The target is a DUF3168 domain-containing protein.

Target sequence: MNVAERALQLKNKVFEALETDPALLLLADPANIFELAVPIGIKSKPAYIVVQELDYRTTKWADGKPIKDSAVYQIDVYNDSSCDQILAAVIGVMNRMDFQTGILINDFLKDEGLIRKGRRFEANILI

Starting antibody Fv, with heavy (HC) and light (LC) chains each numbered sequentially: VH: QVQLQESGPGLVKPSQTLSLTCSFSGFSIDTEKNFPGWIRQPSGKGLEWLAYISRFGTAFYNPSLKSRLTISKDTSKNQVSLKITSVTAADTAVYFCARYKTRAFDYWGQGTLVTVSS VL: DIQMTQSTSSLSASVGDRVTITCRASQRIDEALAWYQQKPGKAVKLLIYYADTLESGVPSRFSGSGSGTDYTLTISSLQQEDFATYFCQQGLGYPVTFGQGTKLEIK

Predicted complex (target, then binder):
Amino acid sequence: MNVAERALQLKNKVFEALETDPALLLLADPANIFELAVPIGIKSKPAYIVVQELDYRTTKWADGKPIKDSAVYQIDVYNDSSCDQILAAVIGVMNRMDFQTGILINDFLKDEGLIRKGRRFEANILI
Amino acid sequence: QVQLQESGPGLVKPSQTLSLTCSFSGFSIDTEKNFPGWIRQPSGKGLEWLAYISRFGTAFYNPSLKSRLTISKDTSKNQVSLKITSVTAADTAVYFCARYKTRAFDYWGQGTLVTVSS
Amino acid sequence: DIQMTQSTSSLSASVGDRVTITCRASQRIDEALAWYQQKPGKAVKLLIYYADTLESGVPSRFSGSGSGTDYTLTISSLQQEDFATYFCQQGLGYPVTFGQGTKLEIK
Repeated sequence: MNVAERALQLKNKVFEALETDPALLLLADPANIFELAVPIGIKSKPAYIVVQELDYRTTKWADGKPIKDSAVYQIDVYNDSSCDQILAAVIGVMNRMDFQTGILINDFLKDEGLIRKGRRFEANILI
Repeated sequence: QVQLQESGPGLVKPSQTLSLTCSFSGFSIDTEKNFPGWIRQPSGKGLEWLAYISRFGTAFYNPSLKSRLTISKDTSKNQVSLKITSVTAADTAVYFCARYKTRAFDYWGQGTLVTVSS
Repeated sequence: DIQMTQSTSSLSASVGDRVTITCRASQRIDEALAWYQQKPGKAVKLLIYYADTLESGVPSRFSGSGSGTDYTLTISSLQQEDFATYFCQQGLGYPVTFGQGTKLEIK
């Protein structure tokens, strides 16, 4: 598998873990877990979860063959009230996938009336 | 457009395994973000959710029946199957396949009657 | 398990009537509530999801409302084809659960 195929495999595992986690299912509709952005004209109600692959690259080689990759993800929660419980469940999912939790992003989207709270996640993947 | 069609045995003897299959058309069970699944309705009673399955193959079961249920999918045939082991007369019902999305079942099959009788 | 209760099992009405069907959850369900129509020999039809959102292709005489534990389905002017059994369903808790149904009969 080349690096793009390995990145896709990880992305599928991330979406599977988020869409099927029992604690997260109680807090958010898995149909509201999106890649890159909330769709324009969405009819479902918040909360929304947005998953972004920010980076995926090979970081170590042995004998010209990749042996380690690095992944950086950002996951944002958008809600018309507190994002805290939802984000805590997201962190739990990502930590169980051996992602380390990074920088906090906290914002208010005035035009949409939504609170945005997100986290960066980083993982090293042994090939 | 979206269509769901159940197929089942009609009659099953007690203690045997009940097997059901649902064929889907108009969407792919492998790529669409939804949960194909099964609901049953015993005669004169309400609807009971049994199971649904993710596009990745992760299964979810009604806890009251979990030990007897197995849901699986066949991506090549675009089909979802349900097995119920050790059936009794209490398993006599109309069995529906349905698609779970947006915390609701937006498309249902016509239903298939399964009778458990000696 | 979250129990869904439809207190009225059967309701008689005439064409043109305004009809209200109620559904109560045993705990708050955050508007994760759907309404279904069931007729004998036909596939079950989704009418309303998220408590108040009309499914595509459903006539505008159907509407849903409610919050917390108490939800209603309203048919503003009953038509001949609306005589059926109506179920509510919650999608917040595990397992997914349904009300027992309300049969709407012609007077």

All structures and binding effects are computed predictions, and none was measured experimentally.

The first variant carries HC Arg55Glu in CDR-H2, where the arginine forms a salt bridge with Glu19 on a target helix. The result is a large predicted loss, and the starting design remains the running best. The variant cannot be placed reliably on the target, so its contacts are unknown. Reversing the charge probably replaces an attraction with repulsion between two carboxylates.

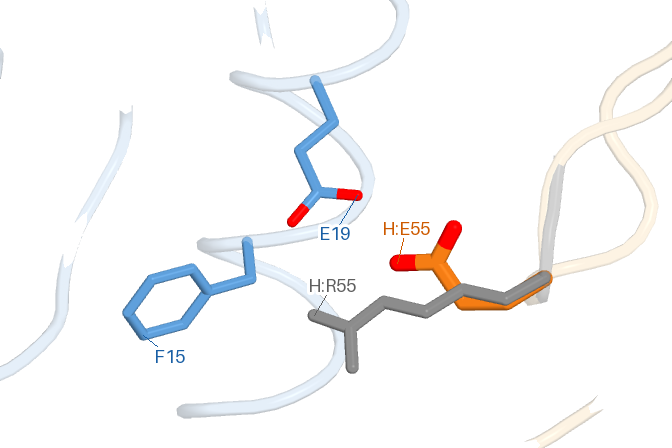
HC Arg55Glu is overlaid on the earlier design's pose, with the old side chain in gray, the new one in orange, and target Phe15 and Glu19 in blue. Dashes in these pictures mark polar contacts in a single prediction; the text counts only contacts that most of the models share.

HC Pro36Ser changes a CDR-H1 residue that has no stable contact with the target. Predicted affinity is essentially unchanged, and the mutation is not kept. Serine also stays out of the interface, and the loop appears not to depend on the rigidity of proline here.

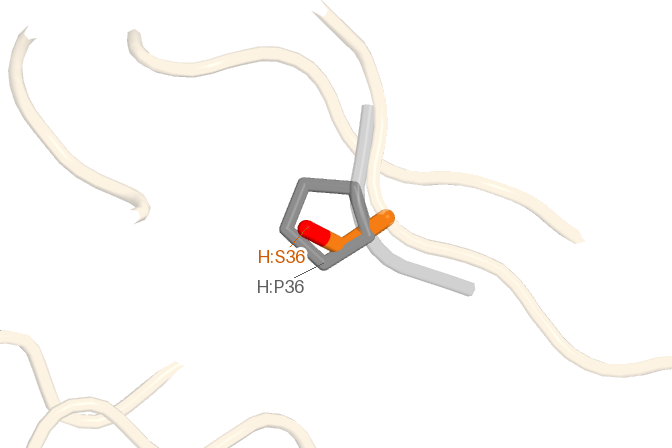
HC Pro36Ser is shown, with no target residue near enough to draw.

The next variant, HC Asp30Ser/Glu32Asp, alters two acidic CDR-H1 residues, neither of which steadily engages the target. The predicted effect is neutral, leaving the starting design in place. The replacements make no persistent contacts either, which may explain why removing one charge and shortening the other side chain matter little together.

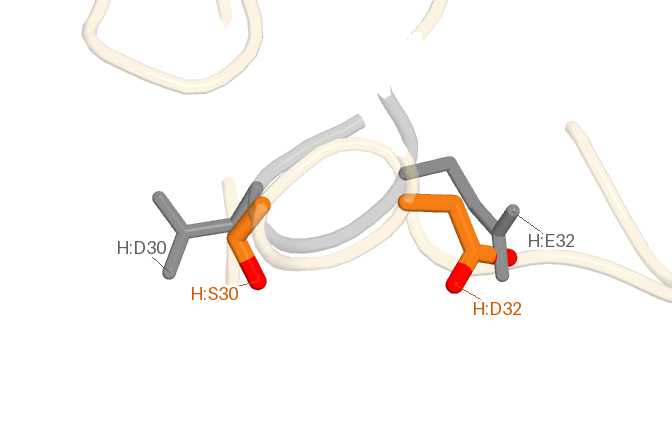
HC Asp30Ser/Glu32Asp is shown, with no target residue in drawing range.

HC Asn34Ser shortens another CDR-H1 side chain that lacks a consistent partner on the target. Predicted affinity increases, and this variant becomes the running best. HC Ser34 has no steady partner either, so the contacts do not explain the gain. An effect on loop shape is possible, since its neighbors HC Lys33 and HC Phe35 both touch the target.

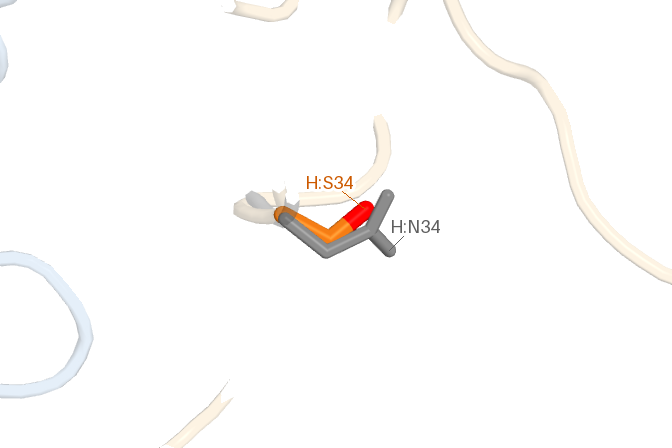
HC Asn34Ser is shown, with the target too distant to appear.

HC Arg55Lys exchanges the salt-bridge partner of target Glu19 for another positive residue. The variant is inferior to the running best by the score and is set aside. Lysine makes no lasting target contact, and the surrounding interface shifts. HC Ser54 now hydrogen-bonds to target Glu19, HC Lys33 meets target Phe34, and HC Phe35 meets target Ala31. Meanwhile, HC Phe56 loses target Asn12 and Glu16, and HC Thr58 loses target Thr20. Positive charge alone seems insufficient, and the reach and hydrogen-bonding geometry of arginine probably matter.

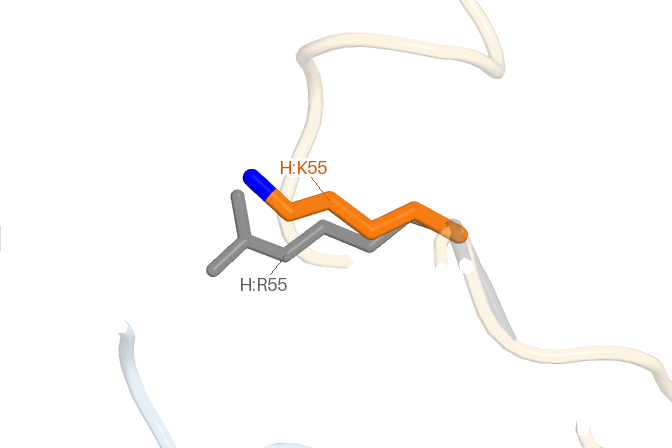
HC Arg55Lys is shown with the previous binder overlaid on the new pose and no target residue close enough to draw.

In CDR-L2, LC Tyr50Phe removes the hydroxyl from a residue that hydrogen-bonds to target Asp29 and rests against target Ser44, both in loops. The predicted effect is negative, so tyrosine stays. Phenylalanine makes neither contact and lies against target Lys45 instead. The likely cost is the missing hydrogen bond, since a bare ring offers the carboxylate no polar donor.

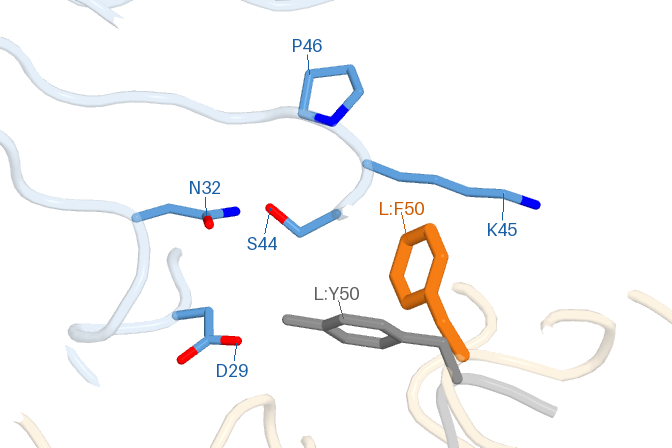
LC Tyr50Phe is shown with target Asp29, Asn32, Ser44, Lys45 and Pro46.

HC Thr102Arg/LC Tyr94Trp changes CDR-H3 and CDR-L3 together. The threonine only grazes target Asp29 and Ala31, while the tyrosine has no stable target contact. The pair yields a predicted gain, and both mutations enter the running best. HC Arg102 still only brushes the same residues, whereas LC Trp94 settles against target Pro22, Leu25 and Leu26. The larger indole plausibly covers this nonpolar helical patch, although this variant alone cannot apportion the gain.

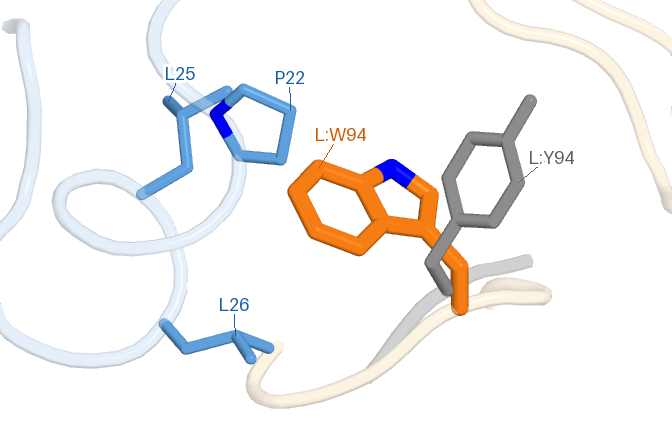
LC Tyr94Trp is shown with target Pro22, Leu25 and Leu26.

LC Trp94Tyr returns the residue on that patch to tyrosine while retaining HC Arg102. Predicted affinity decreases, and the running best keeps tryptophan. Tyrosine again fails to hold contact with target Pro22, Leu25 and Leu26. This isolates a contribution from LC Trp94, probably through burial of hydrophobic surface, but leaves the value of HC Arg102 unresolved.

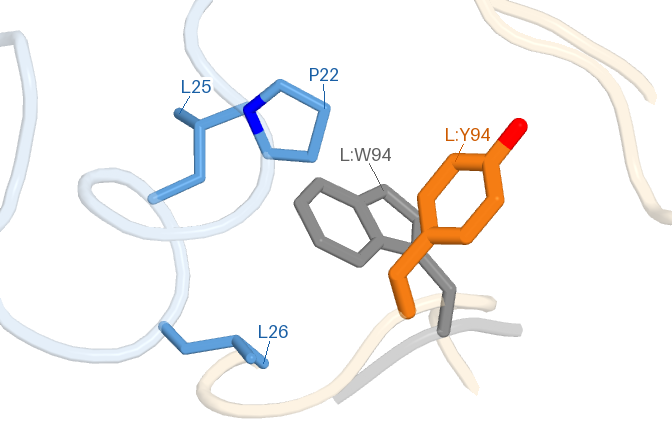
LC Trp94Tyr is shown with target Pro22, Leu25 and Leu26.

HC Phe60His replaces a CDR-H2 ring that sits against target Thr20 and Leu25. The predicted effect is strongly negative, and the mutation is dropped. Histidine makes only glancing contact with the same two residues. Its smaller, more polar ring is probably a poor match for this largely nonpolar surface.

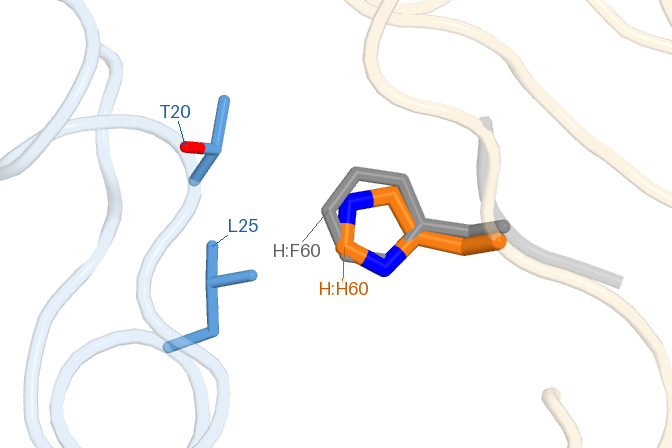
HC Phe60His is shown beside target Thr20 and Leu25.

HC Phe35Tyr/Phe56Asn alters two more aromatic residues. HC Phe35 in CDR-H1 contacts target Pro30, and HC Phe56 in CDR-H2 lies along a target helix at Asn12, Phe15 and Glu16. The variant is far inferior by the score and is not carried forward. No dependable model of its complex emerges. Asparagine would give up a broad packing surface, and the added hydroxyl might crowd target Pro30, but the two effects cannot be separated.

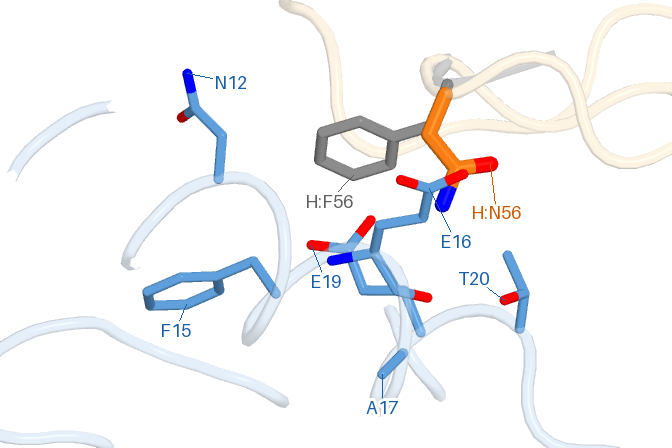
HC Phe56Asn is overlaid on the earlier design's pose, with target Asn12, Phe15, Glu16, Ala17, Glu19 and Thr20.

HC Arg103Phe/LC Tyr50Thr changes two partners of target Asp29. The CDR-H3 arginine lies against it and hydrogen-bonds to the backbone of target Leu25 and Ala28, while the tyrosine hydrogen-bonds to it and touches target Ser44. The outcome is a predicted loss, and the running best stands. HC Phe103 contacts target Ala28 and Asp29 without the hydrogen bonds, and LC Thr50 instead forms a backbone hydrogen bond with target Lys45. HC Phe56 also trades target Asn12 for Glu19. Losing donors around the target's Asp29 loop is a plausible cause, though the share of each mutation is unknown.

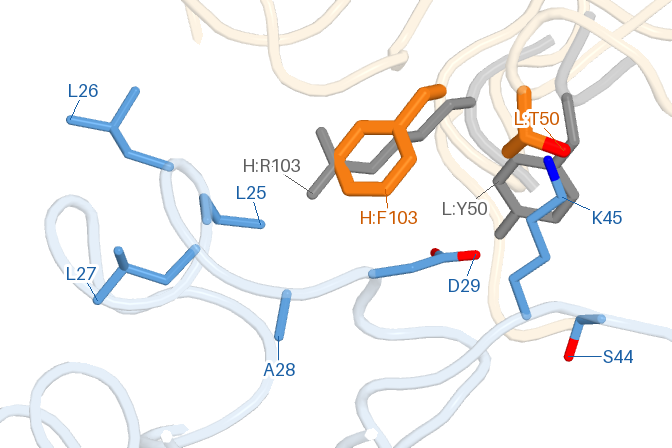
HC Arg103Phe/LC Tyr50Thr is shown with target Leu25 through Asp29, Ser44 and Lys45.

LC Pro95Ala changes the CDR-L3 residue following LC Trp94, a proline with no sustained target contact. This variant is superior by the score and becomes the running best. Alanine also lacks such contact, leaving the gain without a direct explanation. Removing the proline ring may let the loop present the tryptophan more favorably.

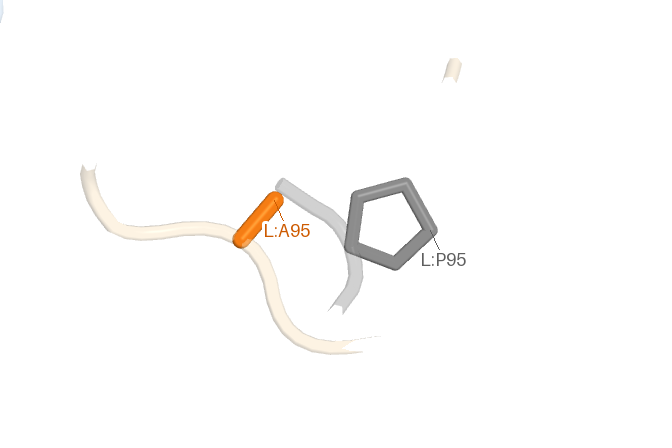
LC Pro95Ala is shown, with no target residue close enough to include.

HC Arg55Leu/LC Gly93Asn replaces the arginine paired with target Glu19 and a CDR-L3 glycine that skims target Leu25 and Leu26. Predicted affinity decreases sharply, and neither mutation is kept. HC Leu55 only grazes target Glu16, while LC Asn93 rests against target Leu26. HC Lys33 takes up a salt bridge with target Glu19 and HC Ser54 hydrogen-bonds to target Glu16, but HC Phe56 loses target Phe15. The result fits the apparent need for arginine at HC position 55, although the glycine mutation may also contribute.

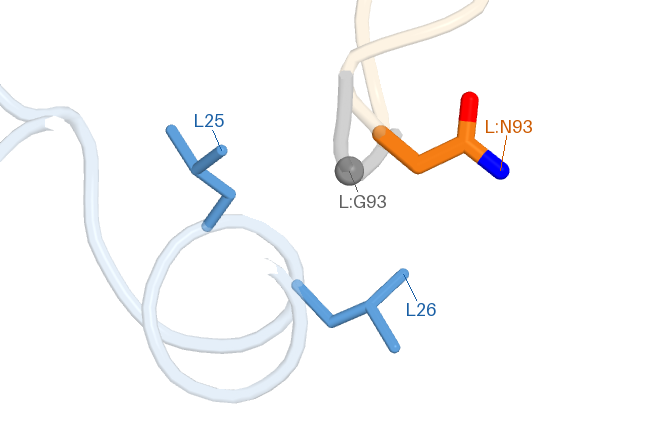
LC Gly93Asn is shown with target Leu25 and Leu26.

HC Asp30Ser/Lys101Tyr combines a change at a CDR-H1 aspartate lacking steady target contact with one at a CDR-H3 lysine that lies against target Ala31. The predicted effect is positive, and both mutations join the running best. HC Tyr101 keeps that contact, HC Ser30 gains none, and HC Lys33 adds a hydrogen bond to the backbone of target Ala31. The ring may seat this target loop better. The earlier neutral variant containing HC Asp30Ser points toward the tyrosine, but neither mutation is tested alone.

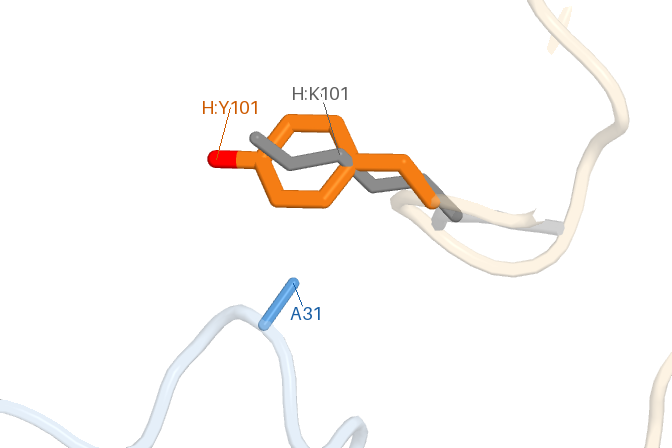
HC Lys101Tyr is shown next to target Ala31.

The overall best design carries HC Asp30Ser/Asn34Ser/Lys101Tyr/Thr102Arg and LC Tyr94Trp/Pro95Ala. It is far superior to the starting design by the score, and its interface is predicted with confidence.

Final sequence: VH: QVQLQESGPGLVKPSQTLSLTCSFSGFSISTEKSFPGWIRQPSGKGLEWLAYISRFGTAFYNPSLKSRLTISKDTSKNQVSLKITSVTAADTAVYFCARYYRRAFDYWGQGTLVTVSS VL: DIQMTQSTSSLSASVGDRVTITCRASQRIDEALAWYQQKPGKAVKLLIYYADTLESGVPSRFSGSGSGTDYTLTISSLQQEDFATYFCQQGLGWAVTFGQGTKLEIK

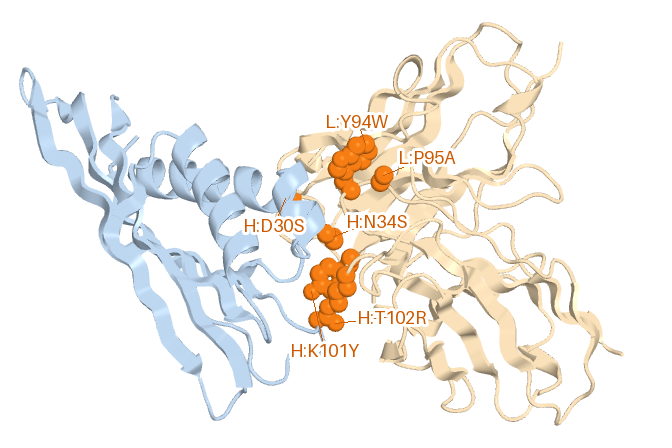
The final complex is shown with the target in pale blue, the binder in pale orange, and side chains that differ from the start as orange spheres.

The predictions favor a binder that combines specific polar contacts with broad aromatic packing. Along the target helices, they favor arginine at HC 55 for target Glu19, phenylalanine at HC 60 for target Thr20 and Leu25, and tryptophan at LC 94 for target Pro22 and Leu25. Around target Asp29, they favor hydrogen-bond donors, namely LC Tyr50 and probably HC Arg103. Paired mutations give less direct support to aromatic rings at HC 56 against target Asn12, Phe15 and Glu16, at HC 35 against target Pro30, and at HC 101 against target Ala31. HC Ser34 and LC Ala95 are also favored, apparently through indirect effects. The changes to avoid are replacing HC Arg55, even with lysine, removing the LC Tyr50 hydroxyl, and placing smaller or more polar rings against the hydrophobic patch around target Leu25.